# Mutations in a minibinder against a carboxymuconolactone decarboxylase-like protein

The target was a bacterial carboxymuconolactone decarboxylase-like domain-containing protein.

Target sequence: MTDPKKPGIEMRRHVMGDAFVDRALGNATEFTQPLQDFINEHAWGSVWNREGLPLKTRSLITLAALTALKCPQELKGHVRGALNNGCTVEEIREALLHCAVYAGVPAAVVAFRAAQEVIDEYQKPQ

Starting binder sequence: STPEERREKRLEKRVAAEMFKAAAKMTKEQREALRDELNAMLKSGKLSPEERVKVQGMRNGVSDYLMIEVIDKNGIGV

Predicted starting complex, target first:
């Protein structure tokens, strides 16, 4: 076991972006706060901080899991996170296509549709 | 990074946060029009260094809002 390199919130900001994190924390209620605390500690402060895989690889694994679970709203955030971590649009496409074989075509169709929305906005001129 | 670069980054982030809040009161069409205008200003070559930091912050803030509307309307996030 290695010591964490970043507080969980800082890793979350690094991957998902400041605006995403600010909105998630700002929208937390008394009822949802323990879930936010759990996410920040156990996902971002723990697993995401481990050195055993590059961040971009963790993003692609996350996309695959969310595809299989049919969580397109959460998938959209992680498509943006994957792009932040240096995944290309092609790498994201290949990861989702792989899921069509192992999680089924309907789950992949849902994931492709959700990912397309994020990629369209990401590719607008800056 | 130098102390001046860190100061500029803090200003840029502060302006972005302010613009993000302001963008919440706009329509999507207004946000997109504002982003286009800010991008044109950044490309003009006519901004002072301090103006460039502020305009960059404003553009980042409205772009962040447009992206958030795509990825997390409810703001719960994982």
């Amino acid at each position: 076991m290695t010591d964490p390199k970043k507080p969980g919130i800082e890793m979350r900001r690094h991957v998902m972006g400041d605006a995403f994190v600010d909105r998630a924390l700002g929208n937390a209620t008394e009822f949802t706060q323990p879930l936010q605390d759990f996410i920040n500690e156990h996902a971002w402060g723990s697993v995401w901080n481990r050195e055993g895989l590059p961040l971009k690889t963790r993003s692609l694994i996350t996309l695959a899991a969310l595809t299989a679970l049919k969580c397109p709203q959460e998938l959209k955030g992680h498509v943006r996170g994957a792009l932040n971590n240096g995944c290309t649009v092609e790498e994201i496409r290949e990861a989702l296509l792989h899921c069509a074989v192992y999680a089924g075509v309907p789950a992949a169709v849902v994931a492709f549709r959700a990912a397309q929305e994020v990629i369209d906005e990401y590719q607008k001129p800056q | 990074s130098t102390p001046e670069e860190r100061r500029e980054k803090r200003l840029e982030k502060r302006v972005a946060a302010e613009m993000f809040k302001a963008a919440a009161k706009m329509t999507k069409e207004q946000r997109e029009a504002l982003r286009d205008e800010l991008n044109a200003m950044l490309k003009s070559g006519k901004l002072s260094p301090e103006e460039r930091v502020k305009v960059q912050g404003m553009r980042n803030g409205v772009s962040d809002y447009l992206m958030i509307e795509v990825i997390d309307k409810n703001g719960i996030g994982v």

All structures and mutational effects were predicted by computation, and none was measured experimentally.

## D36A and N39I

In the binder's second helix, Asp36 had no persistent target contact, while Asn39 rested against target Gln126. The mutations were predicted to tighten binding, and this candidate became the current lead. Ala36 remained uninvolved, but Ile39 reached target Pro125 as well as Gln126, plausibly adding nonpolar contact with the proline ring.

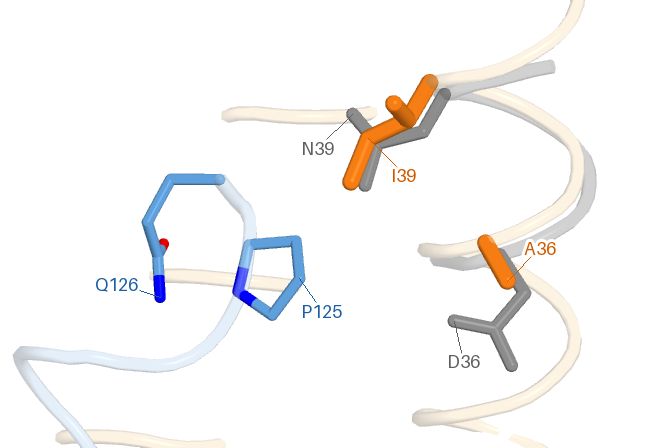
N39I and D36A with target Pro125 and Gln126, showing old side chains in gray, new ones in orange and target residues in blue. These views use one predicted model apiece and draw its polar contacts as dashes; some don't hold up in repeat predictions, and the text doesn't count them.

## G77S and V78L

In the binder's tail, Gly77 grazed target Arg12, Phe20, Gln36 and Ile39, and Val78 lay against target Glu74. With these mutations, the modelled association seemed to improve, and both were retained. Ser77 brushed target Arg23 and Ala24, while the Leu78 backbone hydrogen-bonded to target Arg12, suggesting a better-seated tail.

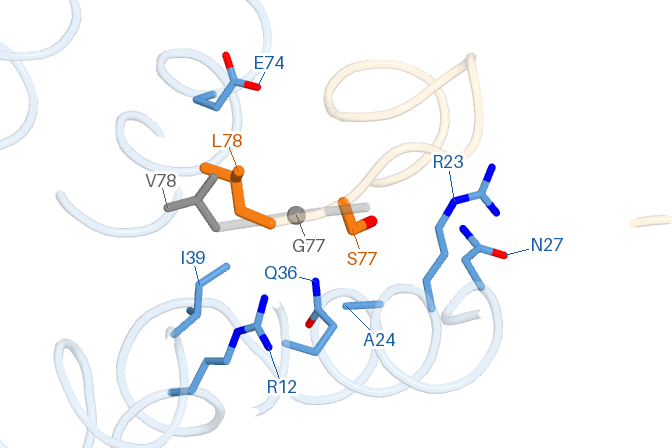
V78L and G77S with target residues including Arg12, Arg23, Ala24 and Glu74.

## R52E and K73P

Binder Arg52, in the third helix, made no lasting contact, and tail residue Lys73 skimmed target Arg23 and Lys76. The candidate was annotated as roughly preserving predicted affinity and was not adopted. Glu52 stayed unengaged and Pro73 only grazed target Gln73, consistent with peripheral roles.

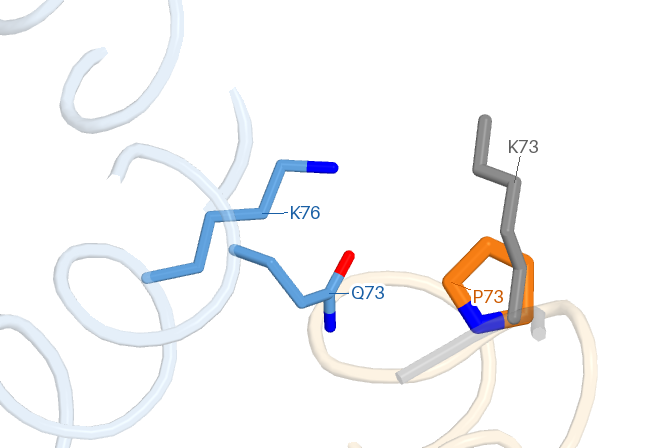
K73P with target Gln73 and Lys76.

## E32D and D72V

Glu32, in the binder's second helix, formed a salt bridge with target Lys124 near the like-charged Glu121. Tail residue Asp72 held target Arg23 through packing, a salt bridge and a backbone hydrogen bond. Predicted binding became far weaker, and the current lead stood. No reliable pose emerged, although valine could not have kept the salt bridge.

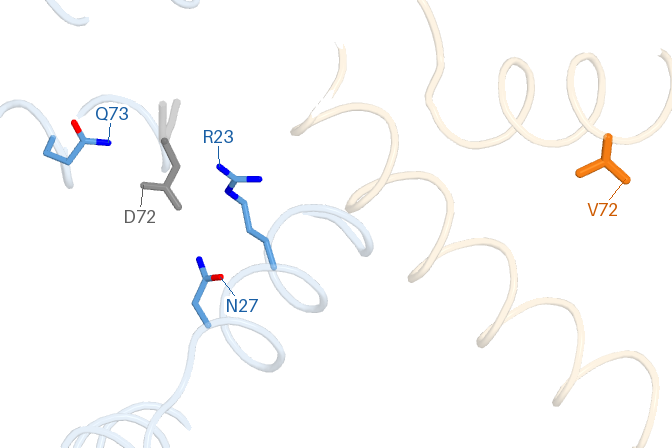
D72V overlaid on the earlier pose, with target Arg23, Asn27 and Gln73.

## D64I and L78Q

Asp64, in the binder's third helix, touched target Ala19 and paired with target Arg80, while the binder's Leu78 backbone bonded to target Arg12. With these mutations, the computed association deteriorated sharply, and both were dropped. The binder could not be placed with confidence. Losing the charge opposite Arg80 was one possible cause.

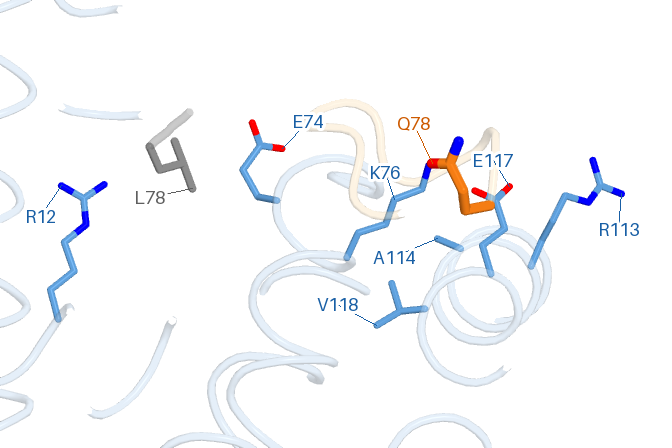
L78Q overlaid on the earlier pose, with target residues including Arg12, Glu74 and Lys76.

## F20G and G75M

Binder Phe20, in the first helix, contacted target Ala19, and the backbone of tail residue Gly75 bonded to target Asn27. The candidate was classed as strongly lowering predicted affinity and was discarded. Gly20 lost steady contact, Met75 merely brushed Asn27, and binder Ile71 lost a backbone hydrogen bond to target Gln73. Glycine may have destabilized the helix, and methionine may have restricted the tail.

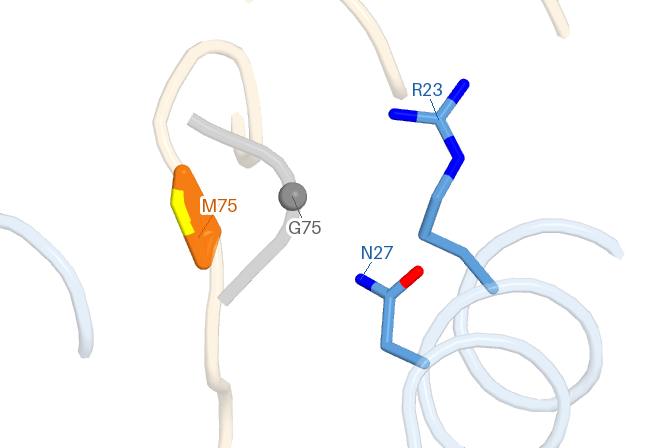
G75M with target Arg23 and Asn27.

## V70L and L78M

Val70, in the binder's third helix, nestled against target Glu117, Val118 and Glu121, with a backbone hydrogen bond to target Lys76. Binder Leu78 bonded to target Arg12. The mutations were expected to loosen binding and were not kept. Leu70 retained the packing but lost the hydrogen bond, and binder Ile71 shifted from target Arg80 to Val118. Met78 moved to target Trp44, Leu66 and Glu74. The longer leucine may have displaced the helix end.

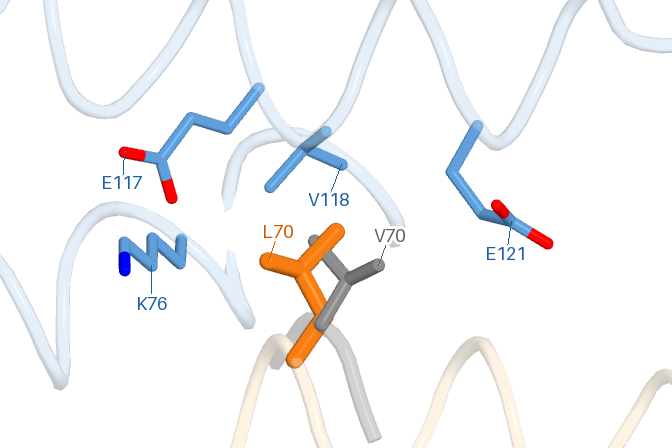
V70L with target Lys76, Glu117, Val118 and Glu121.

## E69Q and K73P

Binder Glu69, in the third helix, had no stable contact, while binder Lys73 lightly touched target Arg23 and Lys76. With these mutations, the predicted association seemed to improve, and both entered the current lead. Gln69 grazed Arg23 and Pro73 grazed Lys76. Binder Leu78 gained target Thr32, while binder Ile68 left target Ala19. The earlier neutral result with K73P hinted at a role for Gln69, but neither mutation was tested alone, and these contacts explained little.

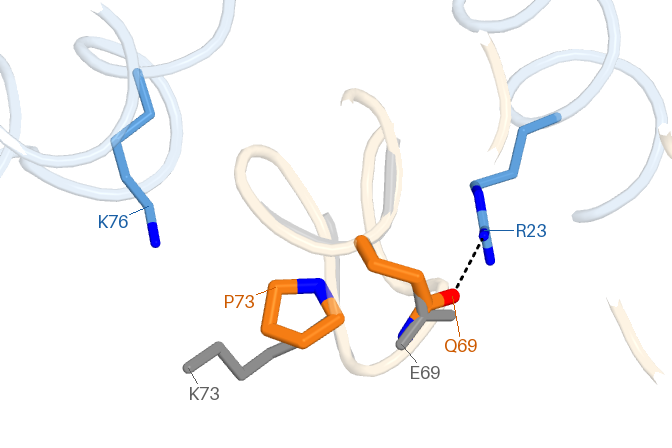
K73P and E69Q with target Arg23 and Lys76.

## S63N and L66G

In the binder's third helix, Ser63 hydrogen-bonded to target Gln126, and Leu66 scarcely reached target Glu121. The candidate was annotated as greatly reducing predicted affinity and was set aside. No dependable pose was obtained. Glycine may have weakened the helix, or asparagine may have fitted poorly beside Gln126.

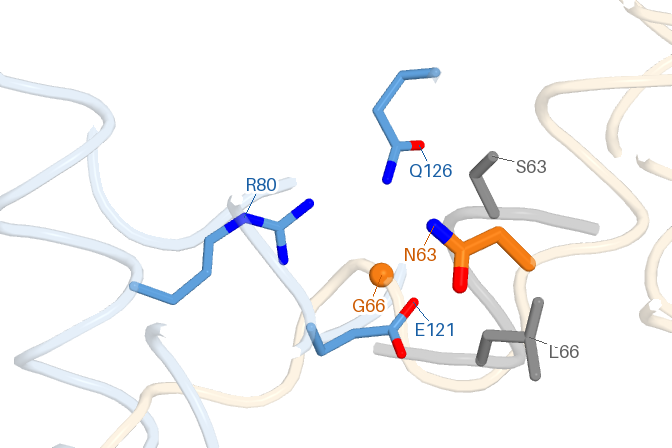
S63N and L66G overlaid on the earlier pose, with target Arg80, Glu121 and Gln126.

## D72A and L78F

In the binder's tail, Asp72 formed a salt bridge with target Arg23, and Leu78 engaged target Arg12 and Thr32. The mutations left the modelled binder less tightly bound, so the current lead remained. Ala72 touched target Phe20 and held Arg23 only through the backbone. Phe78 settled against target Ile39, Leu66, Glu74 and His78, with backbone bonds to Trp44 and His78. These gains apparently did not offset losses that included the salt bridge and the bond from binder Val70 to target Lys76.

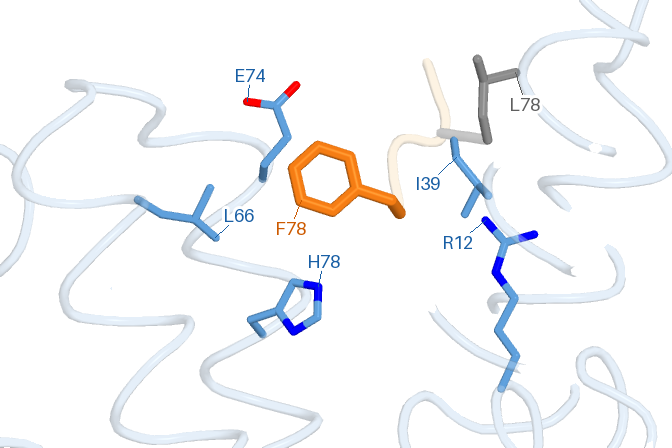
L78F with target Arg12, Ile39, Leu66, Glu74 and His78, the old binder overlaid on the new pose.

## D72F and L78Y

Aromatic residues replaced binder Asp72, the partner of target Arg23, and binder Leu78, beside target Arg12 and Thr32. The computed association seemed to deteriorate, and neither mutation was retained. Phe72 lay against target Phe20 and Arg23, Tyr78 only skimmed target Glu74, and binder Gly75 lost its bond to target Asn27. Ring packing was probably a poor substitute for the polar contacts.

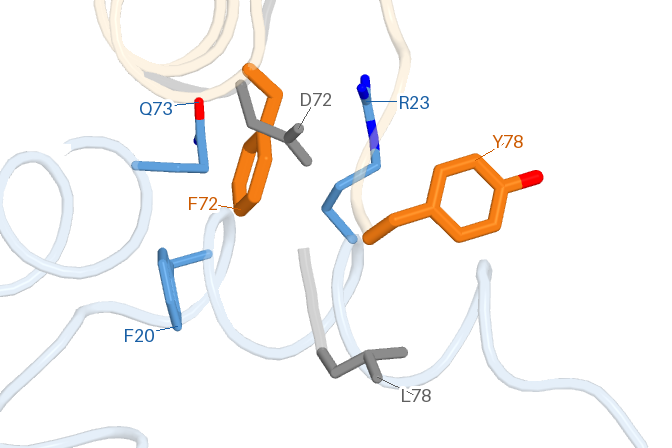
L78Y and D72F with target Phe20, Arg23 and Gln73, the old binder overlaid on the new pose.

## V70L and S77G

Binder Val70 bonded to target Lys76 and touched Glu117, Val118 and Glu121, while tail residue Ser77 brushed target Phe20, Ala24, Asn27 and Gln73. The candidate was classed as strongly lowering predicted affinity and was rejected. Although binder Gly77 made backbone bonds to target Arg12 and Gln36, Leu70 bonded to target Gln73 instead of Lys76, and binder Ile71 again left target Arg80. The recurring losses suggested that leucine shifted this segment.

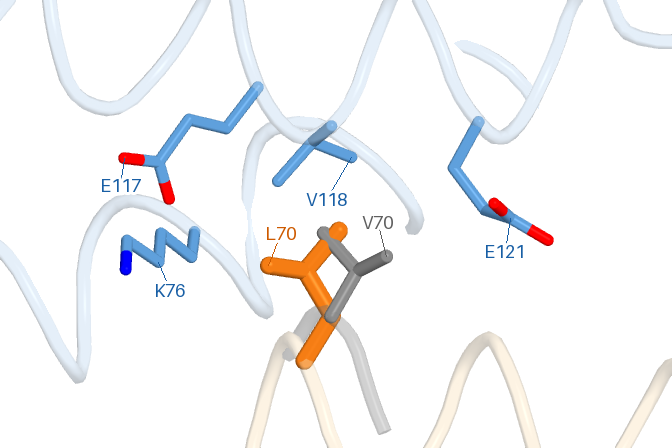
V70L with target Lys76, Glu117, Val118 and Glu121.

## F20V

Binder Phe20, in the first helix, rested on target Ala19. This single mutation was predicted to tighten binding and joined the current lead. Val20 kept the contact, binder Asp64 gained a hydrogen bond to the Ala19 backbone, and binder Leu78 reached target Asn27. Binder Lys28 and Glu32 no longer sat near the like charges of target Lys124 and Glu121, respectively. Valine may have allowed a closer fit while keeping packing that glycine could not supply.

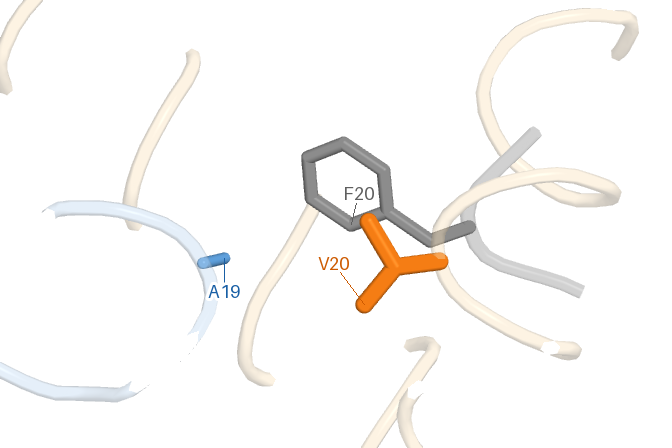
F20V with target Ala19.

## D64T and L66V

In the binder's third helix, Asp64 linked target Ala19 and Arg80, while Leu66 grazed target Glu121. With these mutations, the modelled association deteriorated markedly, and both were dropped. Val66 met Glu121 more fully, but Thr64 lost the hydrogen bond and salt bridge, and binder Glu32 parted from target Lys124. As with D64I, the missing carboxylate was a likely contributor.

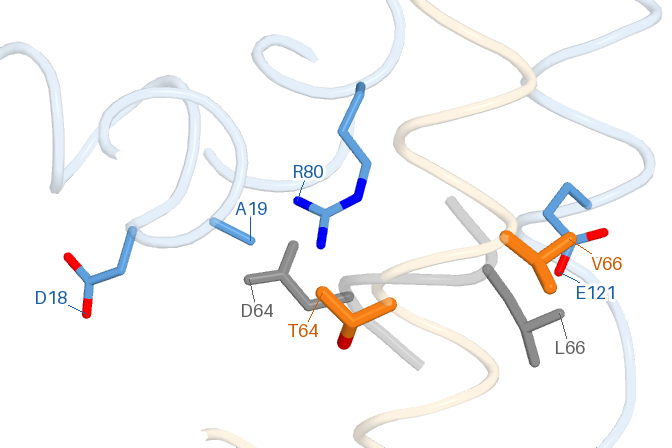
D64T and L66V with target Asp18, Ala19, Arg80 and Glu121.

## I39S and M67W

Binder Ile39 contacted target Pro125 and Gln126, while Met67, in the binder's third helix, sat among target Arg80, Val118, Glu121 and Tyr122. The candidate was annotated as severely reducing predicted affinity and was not adopted. Its pose was uncertain. Tryptophan may have overfilled the site, and serine offered little nonpolar surface.

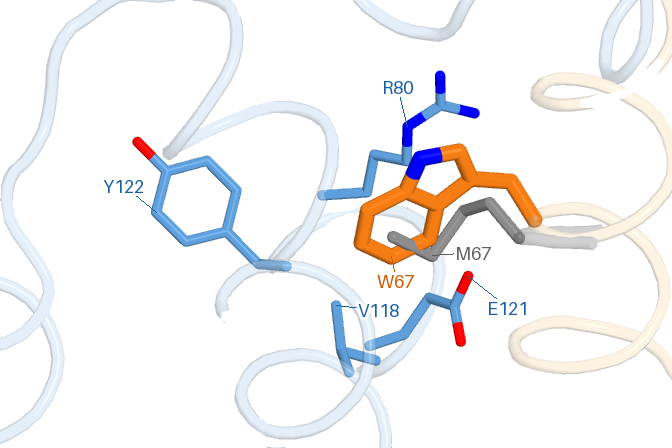
M67W with target Arg80, Val118, Glu121 and Tyr122.

## R59N and D72N

Arg59, in the binder's third helix, touched target Gln126 and hydrogen-bonded to its backbone, while binder Asp72 paired with target Arg23. Binding was predicted to be far weaker, leaving the current lead unchanged. No trustworthy pose resulted. Asparagine may have been too short at position 59, and it lacked the charge at position 72.

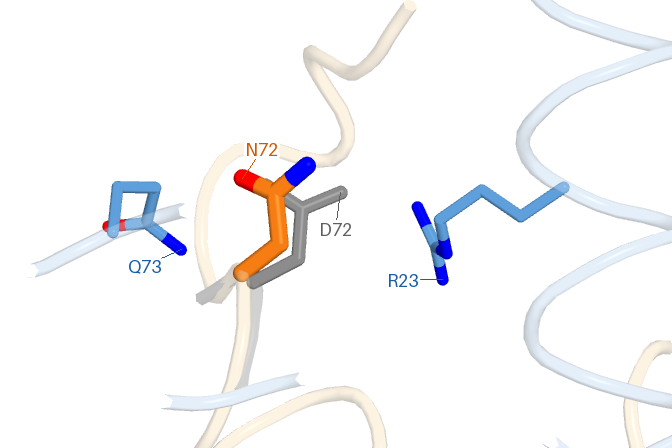
D72N with target Arg23 and Gln73.

## The design carrying F20V, D36A, N39I, E69Q, K73P, G77S and V78L

The best design overall was the F20V candidate, which was predicted to bind far better than the starting binder and had a confidently modelled interface.

Final binder sequence: STPEERREKRLEKRVAAEMVKAAAKMTKEQREALRAELIAMLKSGKLSPEERVKVQGMRNGVSDYLMIQVIDPNGISL

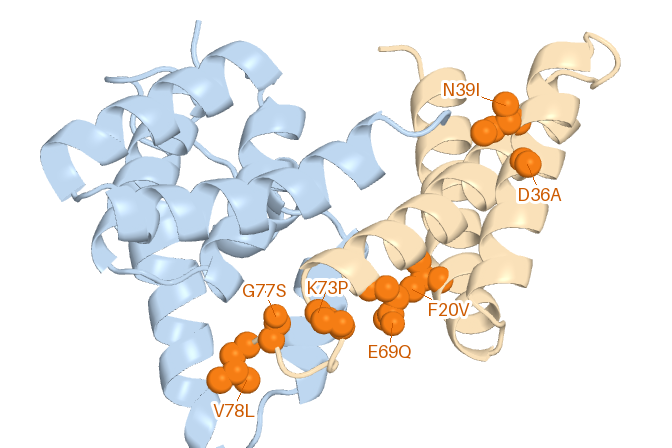
The final complex, with the target in pale blue, the binder in pale orange and side chains differing from the start as orange spheres.

The predictions favored a nonpolar core of binder Met67, Ile68, Val70 and Ile71 against a target surface including Phe20, Arg80, Val118 and Tyr122. Around it, they favored acidic binder residues at 64 and 72, facing target Arg80 and Arg23. Binder Glu32 and Arg35 paired with target Lys124 and Glu121, and binder Arg59 and Ser63 hydrogen-bonded to target Gln126. Aliphatic side chains suited the binder's periphery, as Val20, Ile39 and Leu78, although only Val20 was tested alone.

The predictions disfavored candidates that neutralized binder positions 64 or 72, enlarged 67 or 70, placed glycine at helical positions 20 or 66, or replaced Gly75 or Leu78. These patterns all came from paired mutations, so individual effects remained inferences. Extra tail contacts did not rescue candidates that gave up established polar interactions.